# Reading an antibody interface on a Bacillota antitoxin

The surface this antibody Fv covers on its target, an antitoxin from Bacillota, is made of helices and their connecting loops, with acidic side chains lying beside hydrophobic ones. All structures and outcomes here are computed rather than measured, with each effect drawn from a comparison of predicted interfaces.

Target: MKRSDKERLKKIVATWESLKAEMHKRGITPELLLEDEFSQWAVTTPLYNIGEQVYQLSPEFKASYPEQPWNMVAGLRHRLVHDYDGINWSIIVEVLFEDMEPFVTAVNAILAGM

Starting design: VH: QVQLQESGPGLVKPSETLSLTCTVSGFYGEYALYHWVRQAPGKGLEWLGVISTLGKTNYNTPFTSRLTISVDTSKNQFSLKLSSVTAADTAVYYCARRDLLALAHWGQGTLVTVSS VL: EIVLTQSPDFQSVTPKEKVTITCRASQSVDSALHWYQQKPDQSPKLLIKHANSLESGIPSRFSGSGSGTDFTLTINSLEAEDAATYYCQQGYSDQWTFGQGTKLEIK

Backbone model:
């Protein structure tokens, strides 16, 4: 495994923990995210950054963990583009509140074995 | 250990409303998305629509005038109503739960026949 | 609407051989392409999610590849229980679609 892959995994964890803590502190709930543009802006950059870190992981590293949803997480970069068609916040809410924590838990388990 | 089970009448008369309920057990999820998919005999899979546990829906475009999906979180249930049915609506109807944006959990399916 | 076209529609296959099924999207779906297996009189079963991620409990002889418009499901050493119909499905747009299906039979 490349040294840069390990550092990217650490960044993913740190970014998620920071985002999670801020969402808790500010009372950001699924219902708020579906309706409140300011909350939507607040989560966009951290999620985009997590997606970019996953995209930049080496193909060899990702192939060693084929059960992990690397492509789904990297795809957040495309789902979070602010454009004329808008962002599907129903999908982002699911990822934030149902999918991301299990993913980051798996990333931590990988890191612990390094 | 999410489990889904469809229930409802297996026979519906033409022009009436097809009505099905999906009961979710094991793990319901506060933010989950639940889908209806159907399969006419000998045919492929057809996506009907989705509902979130917050009640937000999105329907397959051809069905928007006839389809209603609803959720009752107090009962861990979501439901399908398809109005003005014809023989073309005869199918096995599946409920399914989305996990990691893919349909990881499916009910057993229930055949609904539209016949006089 | 994003149309998914599978190839072949039908294939008669011998155990132990490698089987390849393709799915072509009418426009890019990034990596939001999933594969399902359906045996007669059974519910569909998720095999591969997001083009290449193996679902928990699925044998390692199954693999997926591709991105954008061209995707492949591979069964590296076919077993008799793999006789089924296989569907691709895109989850990129808010209008989900399935491919028409590929039926595999054992010969």
């Amino acid at each position: 495994m490349k040294r840069s892959d390990k550092e990217r995994l650490k960044k993913i964890v740190a970014t998620w923990e920071s985002l999670k803590a801020e969402m808790h502190k500010r009372g950001i709930t699924p219902e708020l995210l579906l309706e409140d543009e300011f909350s939507q802006w607040a989560v966009t950059t951290p999620l985009y950054n997590i997606g970019e870190q996953v995209y930049q992981l080496s193909p060899e590293f990702k192939a060693s963990y084929p059960e992990q949803p690397w492509n789904m997480v990297a795809g957040l970069r495309h789902r979070l583009v602010h454009d004329y068609d808008g962002i599907n916040w129903s999908i982002i809410v699911e990822v934030l509140f149902e999918d991301m924590e299990p993913f980051v838990t798996a990333v931590n388990a990988i890191l612990a074995g390094m | 250990q999410v489990q889904l089970q469809e229930s409802g009448p297996g026979l519906v008369k033409p022009s009436e409303t097809l009505s099905l309920t999906c009961t979710v057990s094991g793990f319901y999820g506060e933010y989950a998305l639940y889908h209806w998919v159907r399969q006419a005999p000998g045919k492929g899979l057809e996506w009907l629509g989705v509902i979130s546990t917050l009640g937000k829906t999105n329907y397959n475009t051809p069905f928007t005038s006839r389809l209603t999906i609803s959720v009752d979180t107090s009962k861990n249930q979501f439901s399908l109503k398809l109005s003005s049915v014809t023989a073309a609506d005869t199918a096995v109807y599946y409920c399914a739960r989305r996990d990691l944006l893919a349909l990881a959990h499916w009910g057993q399916g229930t055949l609904v026949t539209v016949s006089s | 609407e994003i149309v998914l076209t599978q190839s072949p529609d039908f294939q008669s296959v011998t155990p132990k051989e490698k089987v390849t099924i393709t799915c072509r999207a009418s426009q890019s779906v990034d990596s939001a392409l999933h594969w399902y297996q359906q045996k007669p009189d059974q519910s569909p079963k998720l095999l591969i999610k997001h083009a290449n991620s193996l679902e928990s409990g699925i044998p390692s002889r199954f693999s997926g590849s591709g991105s954008g418009t061209d995707f492949t499901l591979t069964i590296n050493s076919l077993e008799a229980e793999d006789a089924a119909t296989y569907y691709c499905q895109q989850g990129y747009s808010d209008q989900w679609t399935f491919g028409q299906g590929t039926k595999l039979e054992i010969k």

Numbering is sequential along each chain, and binder residues carry the label VH or VL. Each design is built on and compared with the baseline, the best design so far.

## 1. VL D94→T

The thing to know about VL D94→T is that it strengthens the predicted interaction. In CDR-L3, aspartate only grazes target N88, whereas threonine hydrogen-bonds to target D85 and rests against D85 and I87. A small, neutral side chain plausibly suits this acidic neighbor better than another negative charge. VH L33 also gains contacts, and this design becomes the baseline.

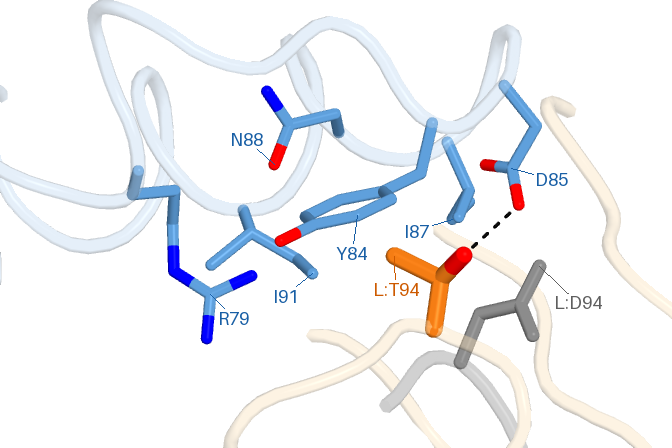
VL D94→T, with the old side chain in gray, the new one in orange, and target residues including D85, I87 and N88 in blue. Only one of the repeated predictions is pictured each time, with dashes for its possible hydrogen bonds; only those that persist from model to model count as bonds in the text.

## 2. VH G29→R + VL S31→A

The VH G29→R + VL S31→A change is predicted to help binding. Glycine in CDR-H1 hardly reaches target E98, while arginine lies against it and forms salt bridges with target E94 and D99. VL 31 touches target N71 either way. Charge pairing is a likely explanation, though neither change is tested alone. Both carry forward.

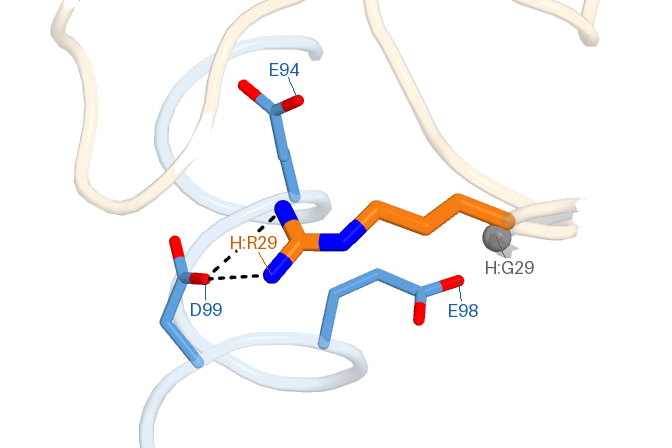
VH G29→R beside target E94, E98 and D99.

## 3. VH Y31→P

VH Y31→P renders the modelled binder far less sticky toward the target. Proline retains tyrosine's contacts with target P30, V93 and F97, but loses both the packing and the backbone hydrogen bond at E98. Proline has no amide hydrogen and constrains the backbone, either of which could explain this. The baseline stays.

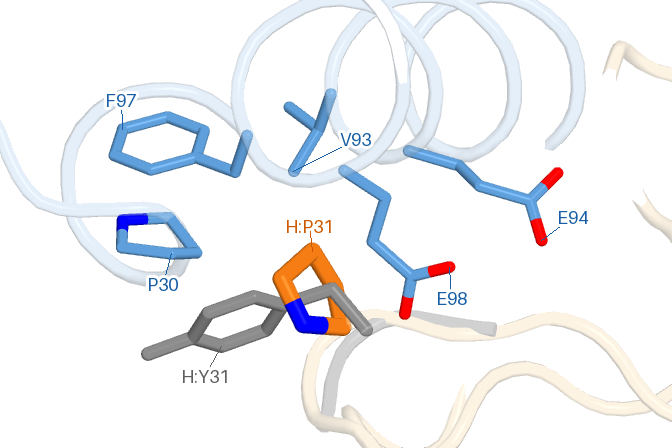
VH Y31→P with target P30, V93, F97 and E98.

## 4. VH R29→S + VH L101→V

The point about VH R29→S + VH L101→V is that it greatly weakens the computed interaction. The binder cannot be placed reliably, so its new contacts are unknown. Serine lacks the charge that pairs with target E94 and D99, and valine may fall short of target M72, I91 and V95, where the CDR-H3 leucine sits. Neither is kept.

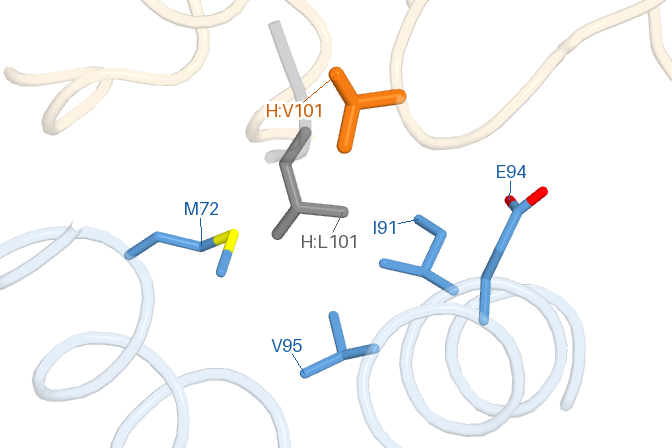
VH L101→V with target M72, I91 and V95.

## 5. VH Y31→G + VH N58→D

The VH Y31→G + VH N58→D change badly hurts predicted binding. Glycine gives up tyrosine's packing and its backbone bond to target E98, and nearby VH R29 loses both salt bridges, suggesting a loosened loop. In CDR-H2, aspartate still touches target I87 but loses asparagine's hydrogen bond to D85, a fellow acid. The two effects cannot be separated, and both changes are dropped.

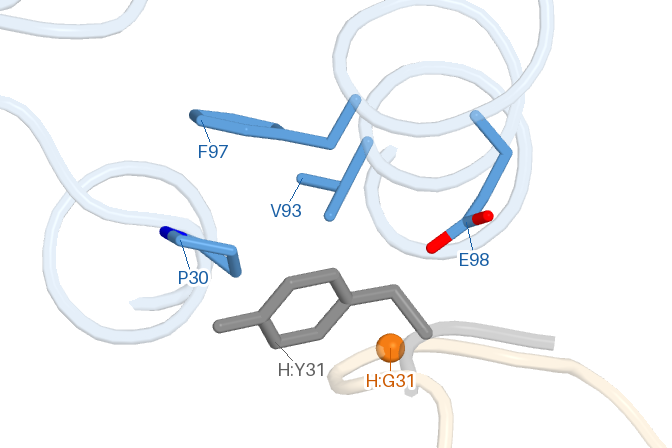
VH Y31→G near target P30, V93, F97 and E98.

## 6. VH R29→K + VH R98→L

VH R29→K + VH R98→L makes the binder stickier in the prediction. Lysine keeps the salt bridge to target E94 but not the one to D99. Leucine at VH 98 merely brushes target E94, giving up arginine's salt bridge there and its contact with I91. VH S52 gains a hydrogen bond to target S90, but the contacts do not readily explain the improvement. The pair joins the baseline.

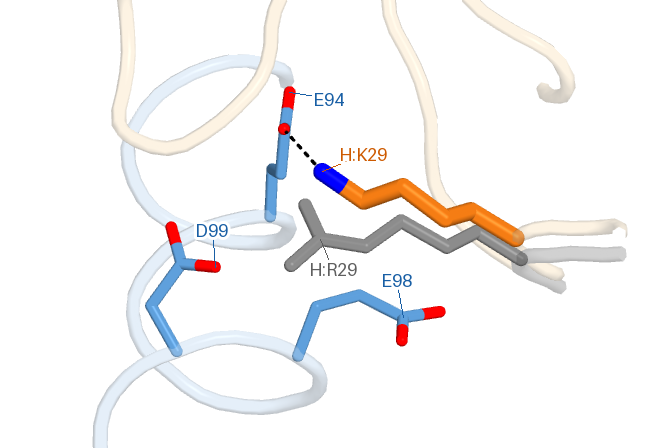
VH R29→K beside target E94, E98 and D99.

## 7. VL S53→I

The thing to know about VL S53→I is that it leaves the predicted interaction about the same. Serine in CDR-L2 skims target P66. Isoleucine settles against target P69 while VH L100 loses that contact, so one may simply replace the other. The baseline keeps serine.

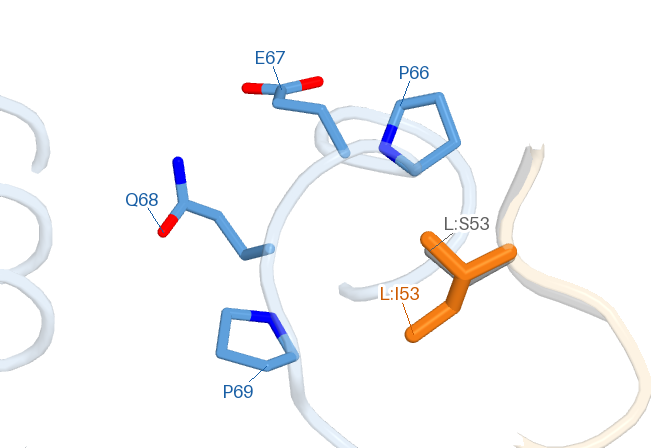
VL S53→I alongside target P66 through P69.

## 8. VH N58→R + VH L100→W

The VH N58→R + VH L100→W change hurts computed binding. Arginine turns a hydrogen bond to target D85 into a salt bridge, and tryptophan adds target V73 and V95 to leucine's contacts. However, VH L101 loses target V95, VH L54 loses target P30 and E31, and VH D99 approaches the like-charged target E94. These costs may outweigh the local gains, and the baseline stands.

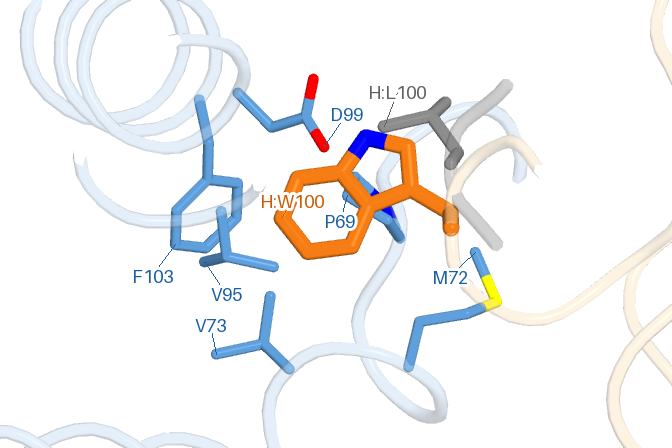
VH L100→W among target P69, M72, V73, V95 and D99.

## 9. VH K29→R + VL T94→R

VH K29→R + VL T94→R is predicted to render the binder less sticky. VH 29 regains its salt bridge to target D99, and VL 94 swaps its hydrogen bond to target D85 for a salt bridge. Meanwhile VH L54 loses target E31 and VH L100 loses target M72. Extra charge pairs apparently do not make up for disturbed packing. Neither change is kept.

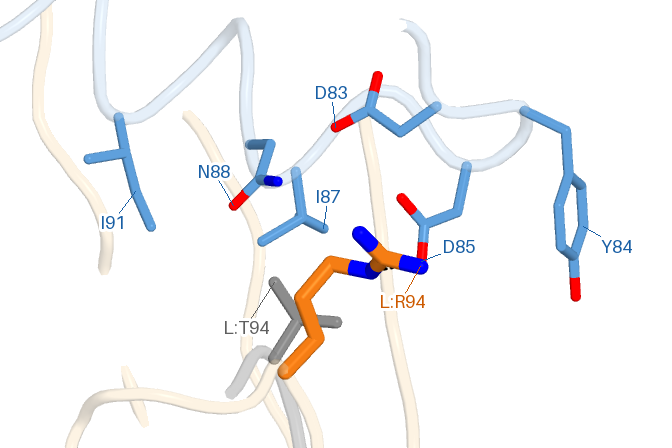
VL T94→R near target D85, I87 and N88.

## 10. VH Y31→V

What matters about VH Y31→V is that it leaves the modelled interaction essentially alone. Valine loses packing against target F97 and E98 and picks up E94, while keeping P30, V93 and the backbone bond to E98. Set beside proline, this suggests that the backbone bond matters more than the aromatic ring. Tyrosine stays in the baseline.

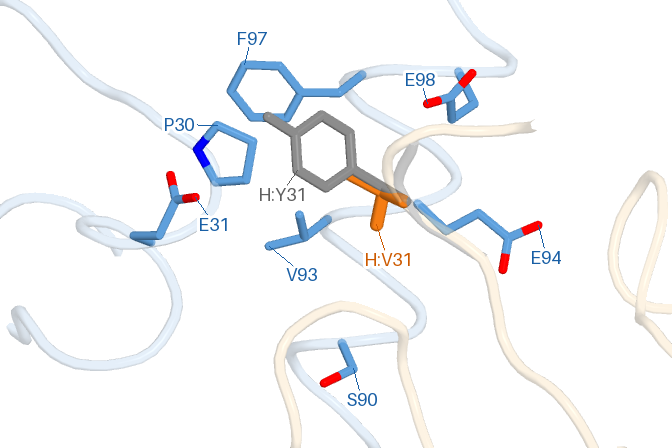
VH Y31→V with target P30, V93, E94 and E98.

## 11. VH Y31→R + VL T94→F

The VH Y31→R + VL T94→F change is expected to hurt binding. Arginine keeps the backbone bond to target E98 and pairs with target E31, but leaves F97. Phenylalanine spreads across target Y84, I87, N88 and I91, forfeiting the hydrogen bond to D85. VH E30 also loses its backbone bond to target E98. The missing bonds may be responsible, and the baseline is unchanged.

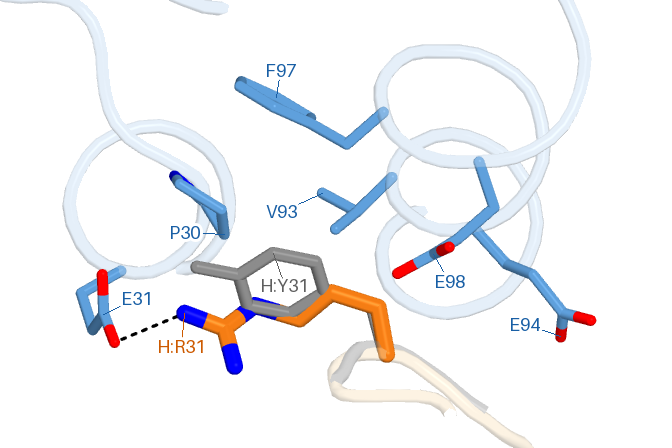
VH Y31→R with target P30, E31, V93 and E98.

## 12. VH K29→S + VH S52→N

The thing to know about VH K29→S + VH S52→N is that it weakens the predicted interaction. Serine hydrogen-bonds to target E98 in place of lysine's salt bridge to E94, and VH E30 and VH Y31 lose their backbone bonds to target E98. Asparagine preserves the bond to target S90, so suspicion falls on CDR-H1, without proof. Both are dropped.

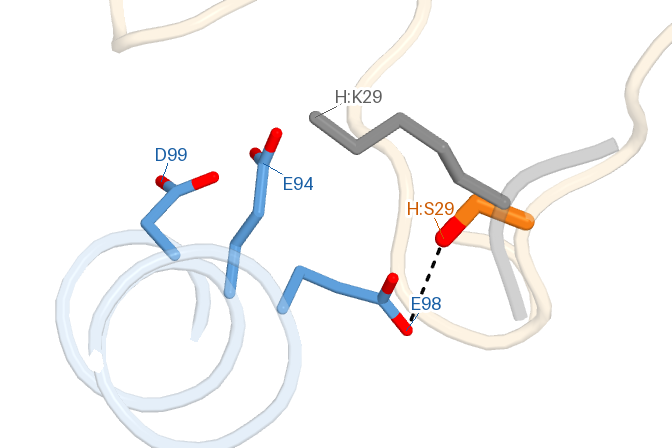
VH K29→S beside target E94, E98 and D99.

## 13. VH L101→Y

The VH L101→Y change severely hurts modelled binding. Tyrosine meets target M72, I91 and V95, just as leucine does. Elsewhere, VL T94 loses its bond to target D85, VL W96 loses target I91, and VH L54 loses target E31. The larger, more polar ring probably shifts how the whole Fv sits. Leucine stays.

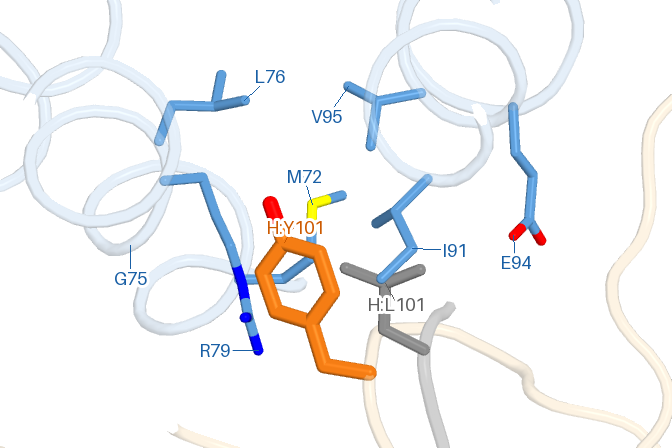
VH L101→Y among target M72, I91 and V95.

## 14. VH S52→L + VL S53→W

VH S52→L + VL S53→W leaves the binder less sticky in the prediction. Leucine trades the hydrogen bond to target S90 for packing against L34 and S90. Tryptophan bonds to the backbone of target P66, which serine only skims, and covers E67 through P69. Yet VH L33, VH K56 and VH L100 each lose a contact, perhaps through crowding. The baseline holds.

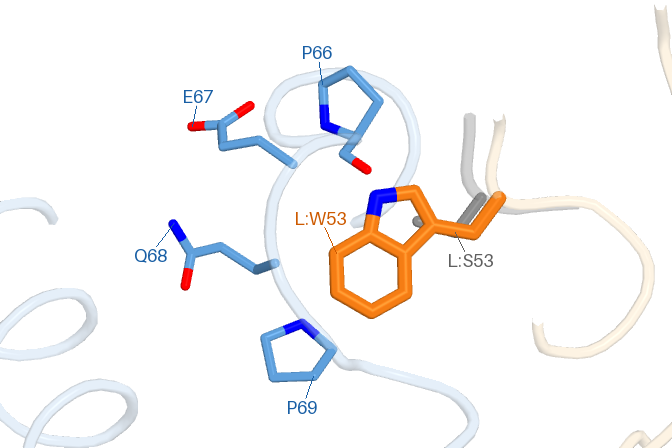
VL S53→W alongside target P66 through P69.

## 15. VL D30→S + VL T94→Y

The point about VL D30→S + VL T94→Y is that it sharply weakens the computed interaction. Serine rests on target H78, whereas aspartate grazes G75 and R77. Tyrosine leaves target D85 and I87 for G86 and N88, and VH L33 and VH V50 also lose target I87. Disruption around this target loop is a plausible cause. Neither change carries forward.

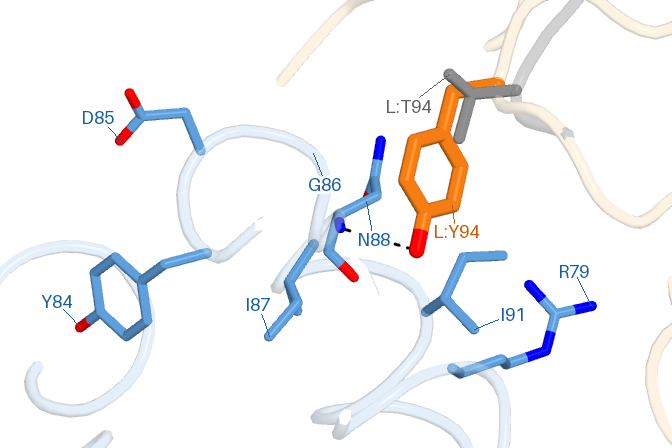
VL T94→Y near target D85, G86, I87 and N88.

## 16. VH L33→Y + VH L100→W

The VH L33→Y + VH L100→W change greatly hurts predicted binding, and no trustworthy arrangement of the complex emerges. In the baseline, VH L33 fits against target I87, S90, I91 and E94, and VH L100 against target P69, M72 and D99. Two large rings may not fit, but there are no new contacts to confirm this. Both leucines remain.

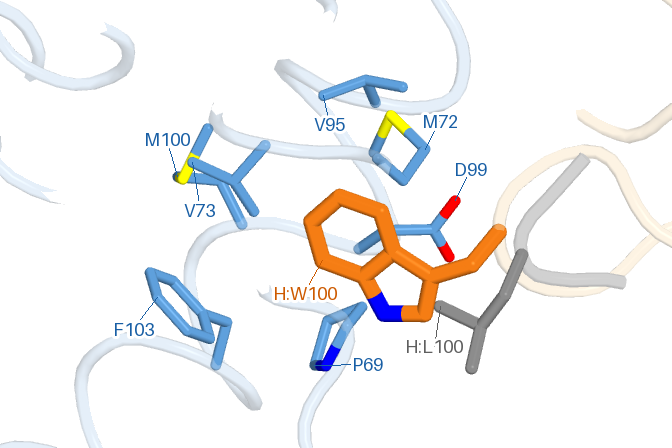
VH L100→W with target P69, M72, V95 and D99.

## The final design

Design 6 is the best overall and is predicted to bind far better than the start. Its net changes are VH G29→K + VH R98→L + VL S31→A + VL D94→T.

Final design: VH: QVQLQESGPGLVKPSETLSLTCTVSGFYKEYALYHWVRQAPGKGLEWLGVISTLGKTNYNTPFTSRLTISVDTSKNQFSLKLSSVTAADTAVYYCARLDLLALAHWGQGTLVTVSS VL: EIVLTQSPDFQSVTPKEKVTITCRASQSVDAALHWYQQKPDQSPKLLIKHANSLESGIPSRFSGSGSGTDFTLTINSLEAEDAATYYCQQGYSTQWTFGQGTKLEIK

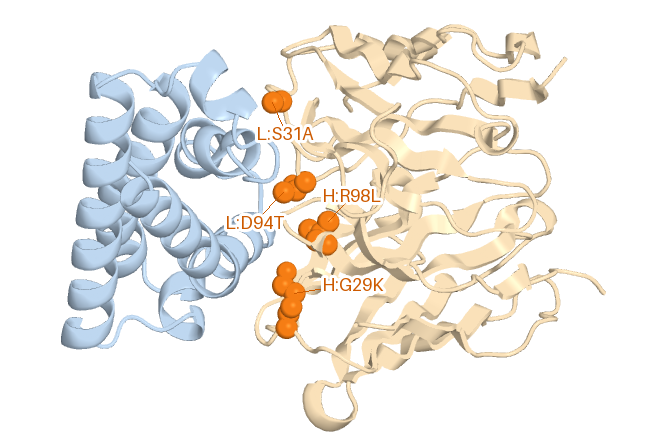
The final complex, with the target in pale blue, the binder in pale orange, and side chains that differ from the start as orange spheres.

## What this target wants

The predictions favor leucine at VH 101 against target M72, I91 and V95. Paired changes also support leucines at VH 33 and VH 100, and a positive side chain at VH 29 facing target E94, E98 and D99. VH 31 accepts tyrosine or valine, both of which combine hydrophobic packing with a backbone bond to target E98.

Near target D85 and I87, the predictions favor a small, neutral hydrogen-bonding residue, threonine, at VL 94. VH N58 and VH S52 supply similar bonds to target D85 and S90, though neither is tested alone.

The clearest things to avoid are proline at VH 31 and tyrosine at VH 101. Designs with glycine at VH 31, serine at VH 29, tryptophan at VH 100 or a large residue at VL 94 also fare worse, always alongside a second change. Throughout, an added contact is no guarantee of better predicted binding, so check what the rest of the interface gives up for it.